# Side-chain swaps in a minibinder against a Pacificibacter beta-lactamase hydrolase-like protein

The target was a beta-lactamase hydrolase-like protein from Pacificibacter, possibly a single domain of it. Its binding site combined a helical surface with neighbouring loops.

Target sequence: MQVRRINGMFSIANQVEAQNIESLVHAGYKTLICNRPDGETGDFDAFAKIAEMAKRYGIKAVYLPIEAVGASPEDQNAFDELILDCPKPIVAYCRSGTRPATLWTMFDVKHNGSHRKGLERRVDAMQRGALSVQHNASMAYAASFNPPKSTATRYSSNGLHRKSA

Starting minibinder, 68 residues: MKLTEEEKKKLEKVLEDSLEEPRKIFKEQKEEAREQGKSTKKVEKRHKREMKQFVKRFEKNVEKLENE

Computed backbone of the complex, before any changes:
């Protein structure tokens, strides 16, 4: 089993077997996504065996099989929902790791594109409001100057605001 | 959504990288057929069909992304 970290929340792997589940839990992964269909050519543990071992070690296991012909739009939507909703960090696997890598790249482009579009709309609205560039910059600076970034100790200490929810 | 040139290049690269797995599987399936003394024609026909469908599905996902 070879695991490649993409970023702080998502990793890809080649084939995962039941004997690998303990190592993934010890590495801190909270969710395991299987992108390899059980009926695919090769000798590997079926998802039912992976899911049983995952339950034993307390890692969430999700079956999202991607056929050799690639992900449908529905497959991509399901993957995107898993990335947004499942406990992090996530590791996803198939035979070689290529299927989750492709799914992730599509998700990442979509997520970054949606964020960019939101920023463009905010800038456009500020300009239409006939406000001076300096006035708008002062408002944006004040917002960015007061971000929760100075609260790193709060969330690193398990954050009081997280517990009070 | 209009994709940037950097985003387009990233998607093209992942498509190219994605095609390496089915190509490797295809080479293995051809070799297996040859070792058994069988024709590779069924494997070749299936591979050609699957690659066309792979690219079509990838393009559909990109088109959907562009329409958001």
């Amino acid at each position: 089993m070879q695991v490649r970290r993409i970023n702080g929340m998502f990793s890809i792997a080649n084939q995962v077997e039941a004997q690998n589940i303990e190592s993934l839990v010890h590495a801190g992964y909270k969710t395991l996504i299987c992108n390899r269909p059980d009926g695919e050519t090769g000798d590997f543990d079926a998802f039912a065996k992976i899911a049983e071992m995952a339950k034993r070690y307390g890692i969430k296991a999700v079956y999202l099989p991607i056929e050799a012909v690639g992900a449908s739009p529905e497959d991509q939507n399901a993957f995107d929902e898993l990335i947004l909703d499942c406990p992090k960090p996530i590791v996803a696997y198939c035979r070689s790791g290529t299927r989750p890598a492709t799914l992730w790249t599509m998700f990442d482009v979509k997520h970054n594109g949606s964020h960019r579009k939101g920023l463009e709309r905010r800038v456009d609205a500020m300009q239409r409001g006939a406000l001076s560039v300096q006035h708008n910059a002062s408002m944006a600076y004040a917002a960015s100057f007061n971000p929760p970034k100075s609260t790193a100790t709060r969330y690193s200490s398990n954050g009081l605001h997280r517990k009070s929810a | 959504m209009k994709l940037t040139e950097e985003e387009k290049k990233k998607l093209e690269k992942v498509l190219e990288d994605s095609l390496e797995e089915p190509r490797k599987i295809f080479k293995e399936q051809k070799e297996e057929a040859r070792e058994q003394g069988k024709s590779t024609k069924k494997v070749e026909k299936r591979h050609k069909r699957e690659m066309k469908q792979f690219v079509k599905r990838f393009e559909k996902n990109v088109e959907k992304l562009e329409n958001e």

All structures and binding outcomes described here came from computation rather than measurement.

The binder laid two helices across the site. Its Leu11, Val14, Phe58, Val62 and Leu65 covered a target patch formed by Thr102, Thr105, Met106 and Val109. Its second helix also followed the target from Val69 to Pro73, while binder glutamates paired with the target's Arg95, Arg99, Lys110 and Arg116. Each variant was made from, and compared with, the best design so far, called the template.

## 1. Leu65Asp

Leu65Asp scored far below the starting design, which remained the template. Leu65, near the end of the binder's second helix, had rested against the target's Val109 and Lys110. Aspartate kept only the lysine contact, and both ends of the binder lost backbone hydrogen bonds, to target Arg116 and Lys117. An acid beside a lysine can look attractive, but this spot probably needed a hydrocarbon side chain to cover the valine.

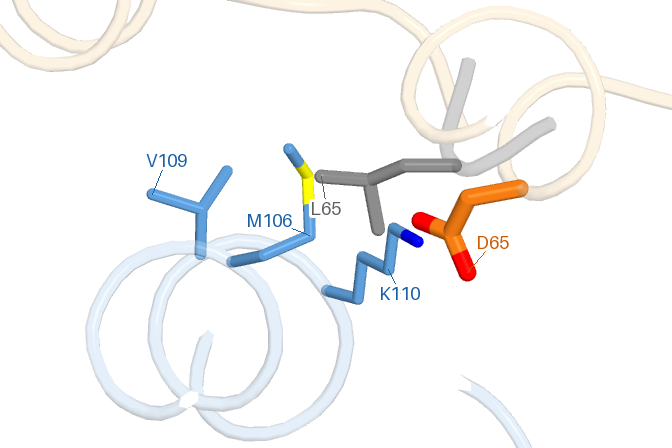
Leu65Asp, with the old side chain gray, the new one orange, and target Met106, Val109 and Lys110 blue. In every panel, a dashed line is a polar contact in that particular model; the text counts only contacts that most of the models share.

## 2. Glu7Asp/Glu68Pro

Glu7Asp/Glu68Pro was predicted to bind worse and was dropped. Asp7 preserved the contact with target Val109 and the salt bridge to Arg116. Pro68, however, gave up the terminal glutamate's salt bridge to target Lys110 and its backbone hydrogen bond to Lys117, and the binder shifted. The proline looked the likelier cause, although neither swap was tested alone.

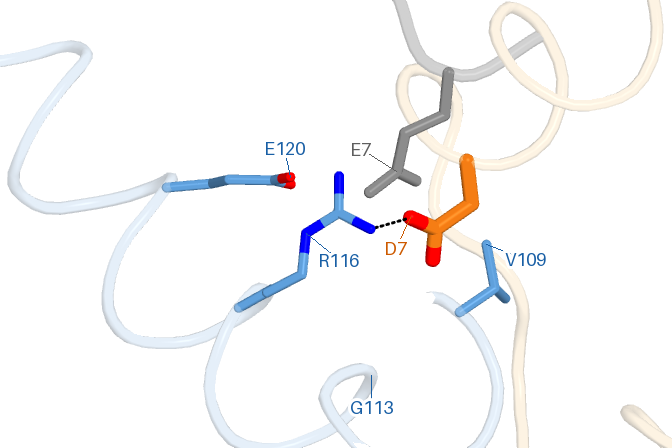
Glu7Asp beside target Val109, Gly113, Arg116 and Glu120.

## 3. Met1Trp

With Met1Trp, predicted affinity decreased, so methionine stayed. The binder's first residue had touched target Gly113, and tryptophan reached Arg116 and Lys117 as well. Yet the binder moved, and its distant Glu21 lost contact with target Thr98. Accommodating the bulky indole may have cost more than the added contacts returned.

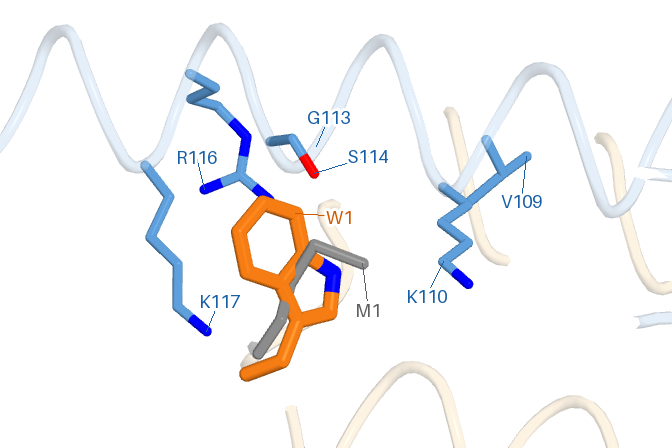
Met1Trp near target Gly113, Arg116 and Lys117.

## 4. Phe54Met

Phe54Met scored above the starting design and became the template. In the second helix, Phe54 had lain against the target loop at Val69 and Gly70, whereas methionine touched only Val69. The binder resettled: its Arg57 gained a salt bridge to target Glu67, Met1 reached Val109, and Val14 reached Ala101. Salt bridges from binder Glu21 to Arg99 and Glu28 to Arg95 were lost. A slimmer, more flexible side chain plausibly let the helix sit more comfortably against the loop.

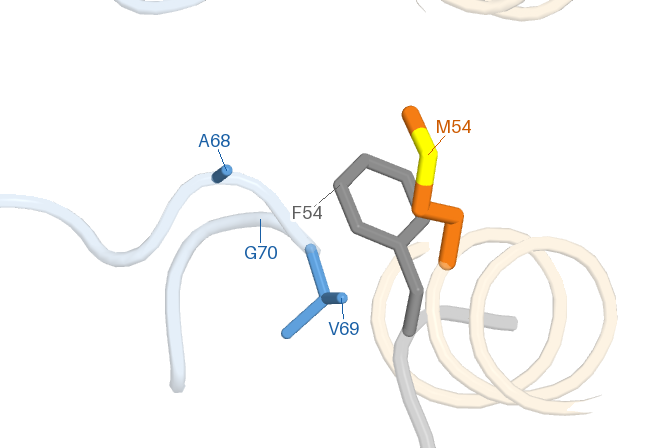
Phe54Met against target Ala68, Val69 and Gly70.

## 5. Leu11Asn/Asp17Glu/Leu65Tyr

Leu11Asn/Asp17Glu/Leu65Tyr was expected to be a much weaker binder and was discarded. It could not be placed reliably on the target, leaving only the old contacts to interpret. Leu11 had covered target Met106 and Val109, Leu65 had met Val109 and Lys110, and Asp17 had only grazed Thr98. Making one leucine polar and the other bulky probably disrupted the packing around Val109.

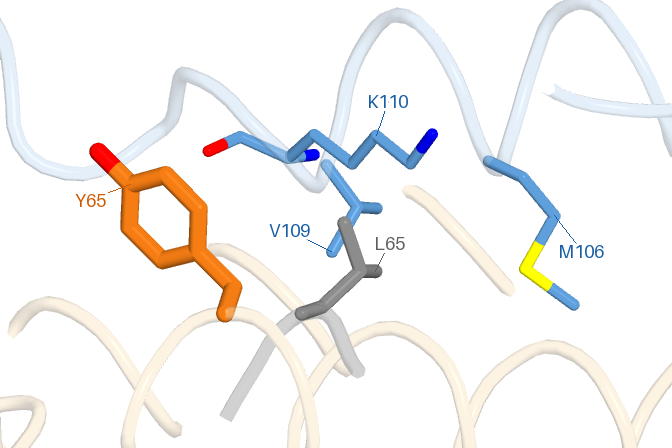
Leu65Tyr with target Met106, Val109 and Lys110.

## 6. Val14Ile/Ile25Leu/Val62Leu

Val14Ile/Ile25Leu/Val62Leu scored below the template and was not kept. Ile14 met the same target residues as valine had, Ala101, Thr102 and Thr105, and position 25 still only brushed Arg95. Leu62, despite its greater size, made less contact with target Met106, and the binder shifted. These conservative swaps may have disturbed a close fit, but their effects could not be separated.

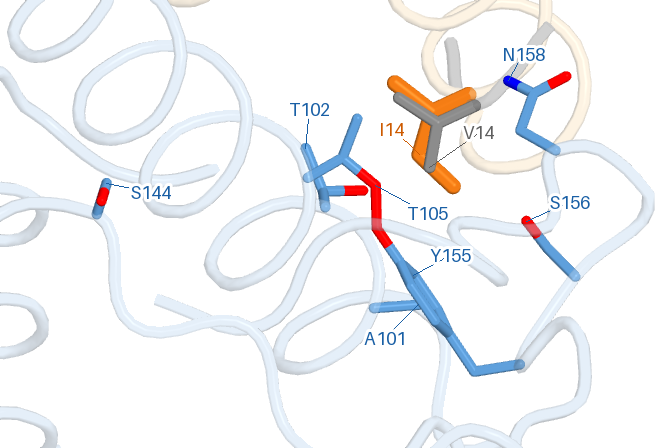
Val14Ile with target residues including Ala101, Thr102 and Thr105.

## 7. Phe58His

Phe58His left predicted affinity about the same, and the template stood. Phenylalanine had spanned the target's Thr102 and Met106. The smaller, more polar histidine kept only Met106, while binder Leu11 picked up target Thr105. A fully hydrophobic ring was apparently dispensable here.

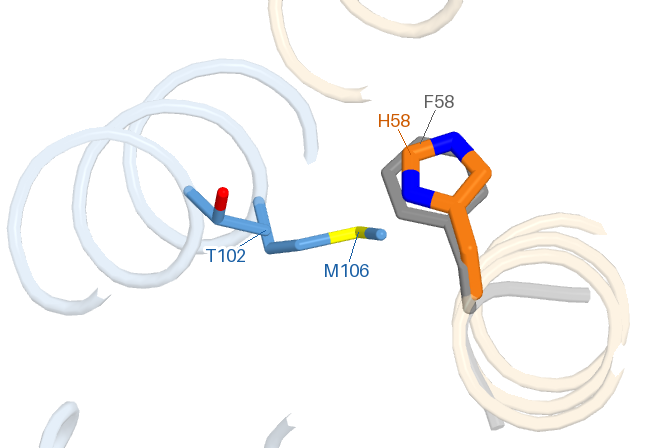
Phe58His beside target Thr102 and Met106.

## 8. Glu21Ser/Leu65Gln

Predicted affinity decreased sharply with Glu21Ser/Leu65Gln, and both swaps were dropped. No dependable model of the complex emerged. Glu21 had formed a salt bridge with target Arg95 and a hydrogen bond with Ser96, a role that short, neutral serine would struggle to fill. Glutamine meanwhile put a polar amide where leucine had covered target Val109. Either change could have been responsible.

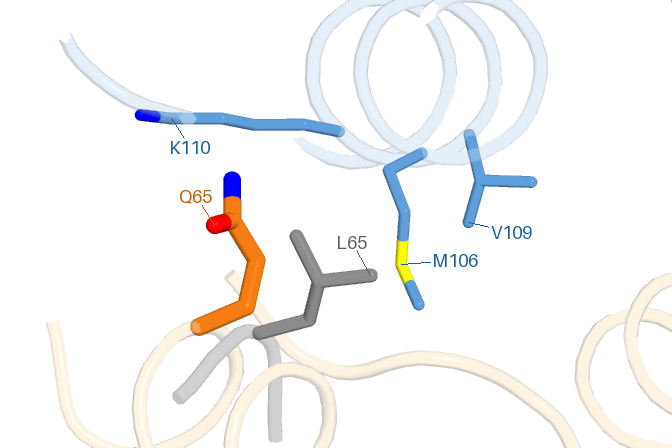
Leu65Gln, overlaid on the earlier design's pose, near target Met106, Val109 and Lys110.

## 9. Ile25Pro/Asn61Phe

Ile25Pro/Asn61Phe scored far below the template and was set aside, its position on the target uncertain. Ile25 had hardly touched target Arg95, but proline within a helix removes a backbone hydrogen bond and may have distorted the binder itself. Phenylalanine added bulk at position 61 and lacked the amide of asparagine, which had hydrogen-bonded to the target's Ala71 backbone beside Met106.

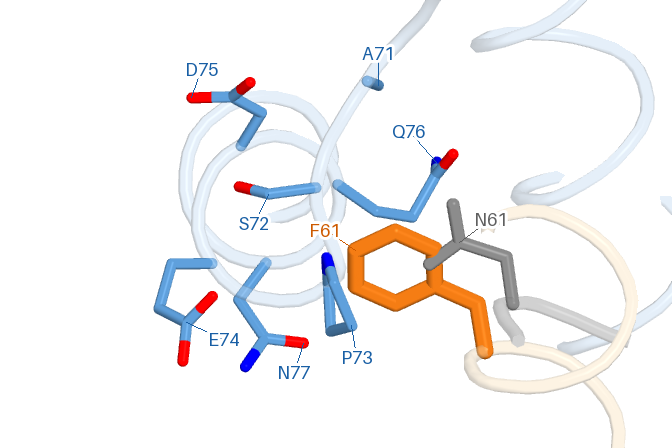
Asn61Phe, overlaid on the earlier design's pose, along target Ala71 to Asn77.

## 10. Ser18Asn/Met54Phe/Asn61Gln

Ser18Asn/Met54Phe/Asn61Gln was predicted to bind far worse and went no further. It gave no trustworthy bound arrangement. Restoring Phe54 undid the earlier gain beside target Val69. Asn18 also enlarged a residue that had skimmed target Thr98 and Thr102, and the longer Gln61 may have misplaced its amide relative to Ala71. How much each swap contributed remained unknown.

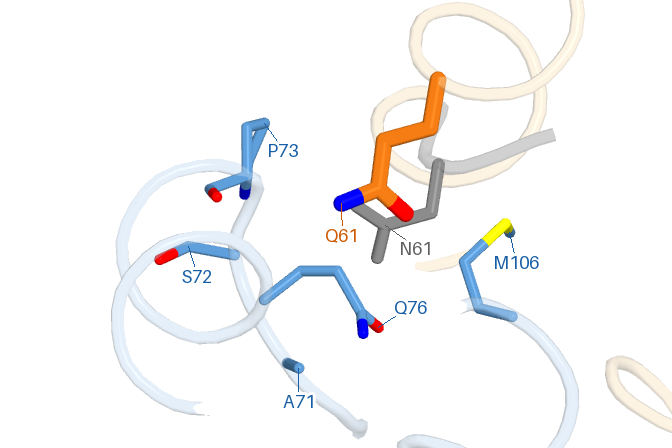
Asn61Gln near target Ala71, Pro73 and Met106.

## 11. Met1Phe

Met1Phe scored about level with the template, so methionine was retained. Met1 had by now been touching both Val109 and Gly113 of the target, and phenylalanine kept only Gly113. The contact between this terminal residue and Val109 therefore seemed to matter little.

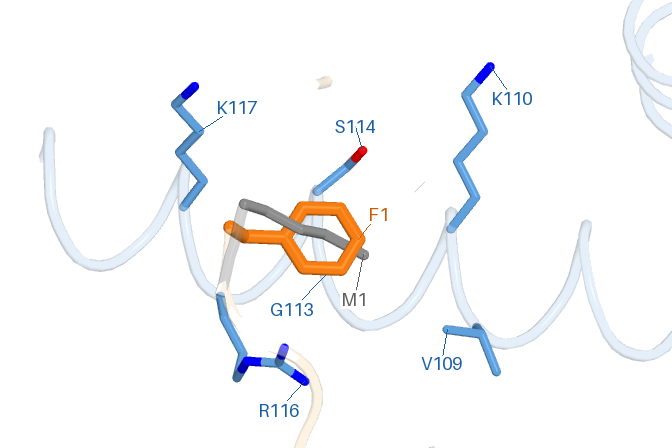
Met1Phe near target Val109, Gly113 and Lys117.

## 12. Met54Leu

Met54Leu made no appreciable difference to predicted binding and was not adopted. Leucine leaned on target Val69 just as methionine had. Taken with the phenylalanine result, this suggested that the loop suited a medium-sized, nonaromatic side chain, with no particular need for sulfur.

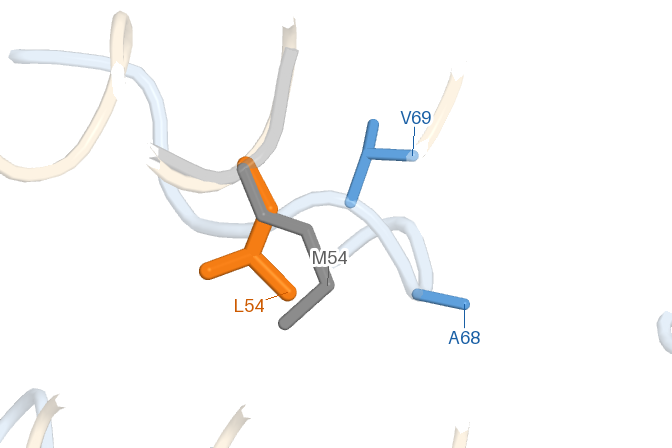
Met54Leu against target Ala68 and Val69.

## 13. Met1Trp

Met1Trp, now on the Met54 template, was again expected to be a weaker binder and was dropped. Tryptophan kept target Gly113, exchanged Val109 for Lys117 and once more displaced the binder. Since phenylalanine had been tolerated, the difficulty probably lay in the indole's size or shape rather than in aromaticity.

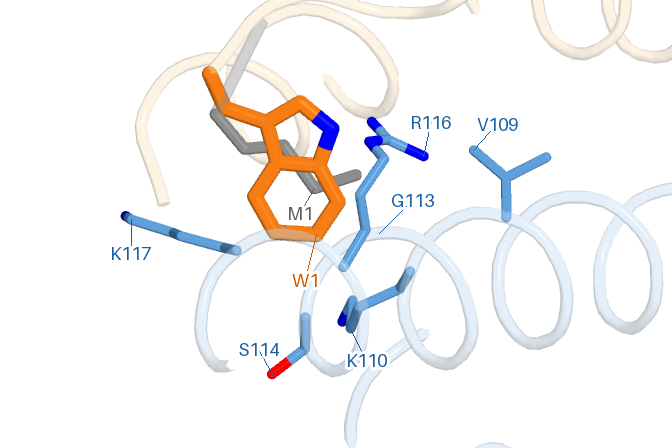
Met1Trp beside target Val109, Gly113 and Lys117.

## 14. Phe58His/Asn61Leu

With Phe58His/Asn61Leu, predicted affinity increased, and both swaps entered the template. Leu61 surrendered asparagine's hydrogen bond to the target's Ala71 backbone but lay against Pro73 as well as Met106. His58 again kept Met106 and lost Thr102. Binder Val62 left Met106, while Lys64 reached target Pro73 and came close to the like-charged Lys110.

Because Phe58His alone had been neutral, the gain most likely came from Leu61, possibly helped by the histidine. A nonpolar side chain bridging proline and methionine seemed worth more than the hydrogen bond it replaced.

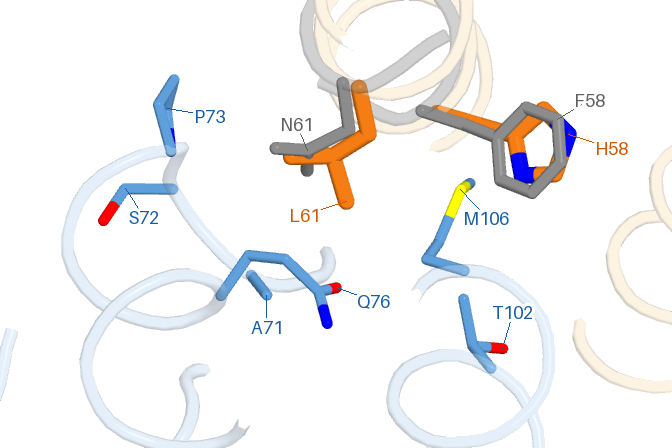
Asn61Leu and Phe58His with target Ala71, Pro73, Thr102 and Met106.

## 15. Glu21Asp/Glu32Ile/Glu59Ala

Glu21Asp/Glu32Ile/Glu59Ala was predicted to bind better, and all three swaps were carried forward. Asp21 still touched target Arg95 but moved its salt bridge to Arg99, and it added a hydrogen bond to the backbone of Ser96 alongside the existing one. Nearby, binder Glu20, Pro22 and Lys24 gained contacts with target Ser96, Ala68 and Arg95, respectively, though some packing elsewhere was lost, including that of His58 on Met106.

Ile32 only grazed target Thr41, and position 59 made no lasting contact before or after. The shorter acid may have drawn the first helix closer to the loop, but removing two negative charges could also have helped, and no variant separated these effects.

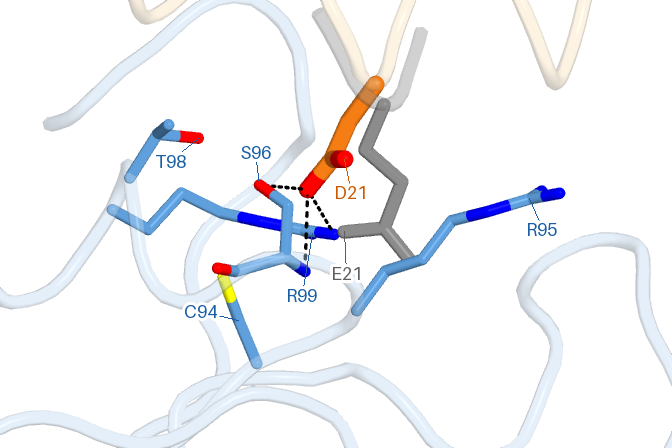
Glu21Asp, with the old binder overlaid on the new pose, beside target Arg95, Ser96 and Arg99.

## 16. Lys8Tyr/Gln53Lys

Lys8Tyr/Gln53Lys scored about the same as the template, which was kept. Position 8 had no steady contact with the target in either form. Lys53 retained glutamine's contact with target Val69 and added a salt bridge to Glu67, while binder Met1 slipped off Val109. The new charge pair brought no evident net benefit.

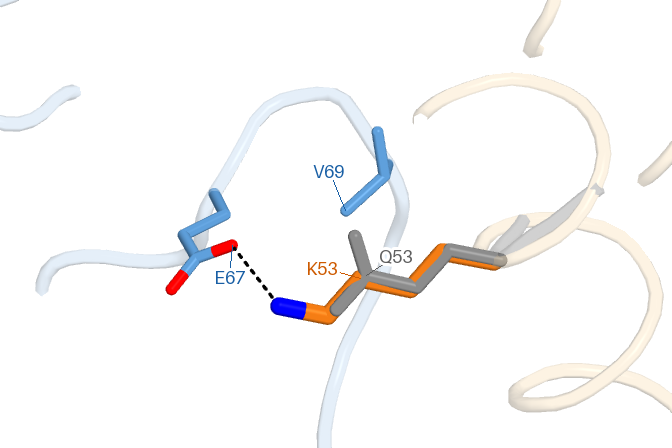
Gln53Lys, with the old binder overlaid on the new pose, near target Glu67 and Val69.

## 17. Ser18Glu/Met54Leu

Ser18Glu/Met54Leu was expected to bind about as well as the template and was not taken up. Where serine had only skimmed the surface, Glu18 pressed against target Thr98 and Thr102 and hydrogen-bonded to the latter. Leu54 stayed on target Val69, and binder Leu11 and His58 gained contacts with Thr105 and Met106. The cost of partly burying a carboxylate may have cancelled these additions.

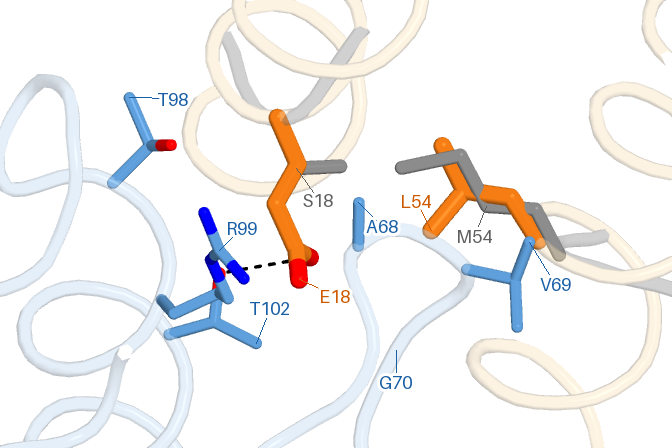
Ser18Glu and Met54Leu with target Val69, Thr98, Arg99 and Thr102.

## 18. Ser18Glu/Gln53Lys

Ser18Glu/Gln53Lys decreased predicted affinity and was discarded. Locally, both swaps looked productive: Glu18 touched target Thr98, Arg99 and Thr102, again with a hydrogen bond, and Lys53 paired with Glu67. Elsewhere, binder Met1 left target Gly113, Lys2 lost its backbone hydrogen bond to Arg116, and Lys60 left Pro73. Each swap had been tolerated with another partner, so together they may have strained the wider fit.

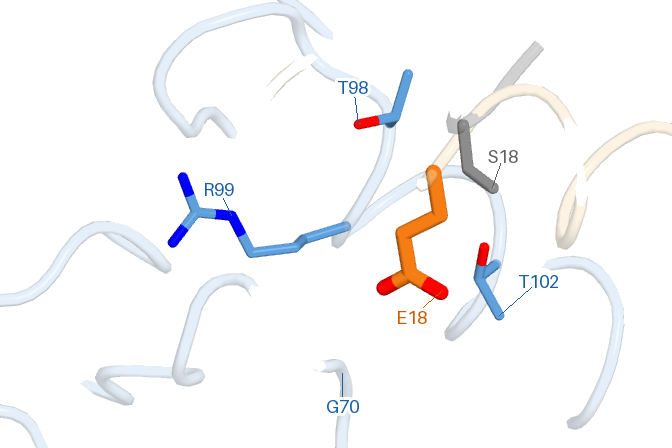
Ser18Glu among target Gly70, Thr98, Arg99 and Thr102.

## 19. Gln53Lys

Gln53Lys alone left predicted binding essentially unchanged, and glutamine stayed. Lysine again kept target Val69 and formed the salt bridge to Glu67, perhaps adding little because binder Arg57 already paired with that acid. The preceding loss thus appeared to require Glu18, possibly in combination with Lys53.

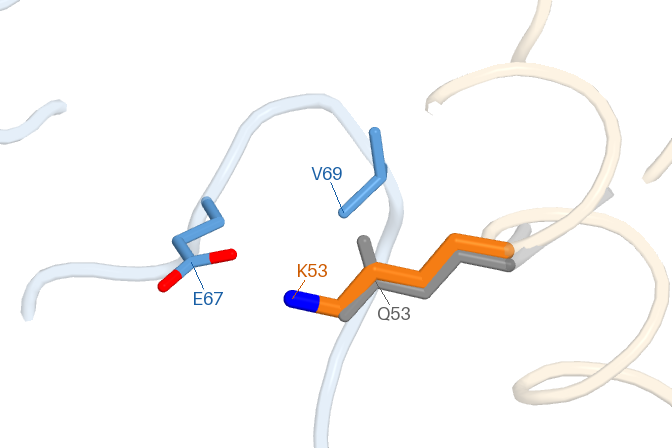
Gln53Lys beside target Glu67 and Val69.

## The final design and what the target wanted

The best design was variant 15, which carried Glu21Asp/Glu32Ile/Phe54Met/Phe58His/Glu59Ala/Asn61Leu relative to the start. It scored far above the starting design, and its interface was predicted with confidence.

Final sequence: MKLTEEEKKKLEKVLEDSLEDPRKIFKEQKEIAREQGKSTKKVEKRHKREMKQMVKRHAKLVEKLENE

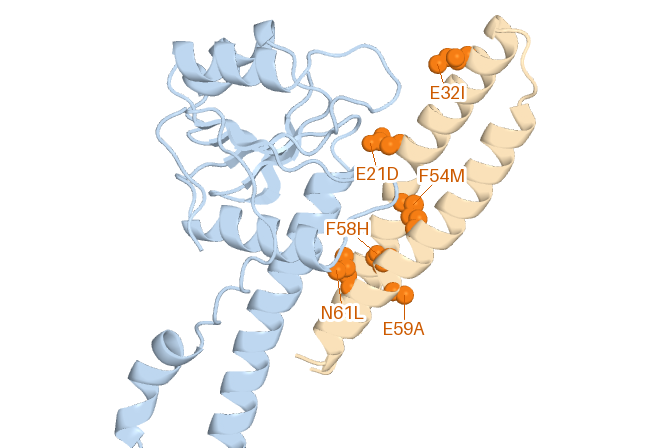
The final complex, with the target pale blue, the binder pale orange and the side chains that differ from the start as orange spheres.

The predictions favored aliphatic side chains over the target's nonpolar patches. Binder Leu11, Val14 and Leu65 covered the helical face from Thr102 to Lys110, and Leu61 fitted against Ala71, Pro73 and Met106. Against target Val69, methionine or leucine at position 54 was preferred to phenylalanine, whereas position 58 accepted either phenylalanine or histidine.

Around that packing, the favored design met the target's basic residues with acids: binder Asp21 with Arg99 and the neighbouring Ser96, Glu28 with Arg95, Glu7 with Arg116, and Glu68 with Lys110. Extra polar contacts from positions 18 and 53 brought no predicted gain.

The predictions argued against tryptophan at position 1 and aspartate at position 65. With less certainty, since these swaps came in combinations, they also disfavored other polar replacements for Leu11 or Leu65, larger residues at positions 14 and 62, and proline within the first helix or in place of Glu68. Overall, they favored side chains sized to fit each patch over ones that simply touched more of the target.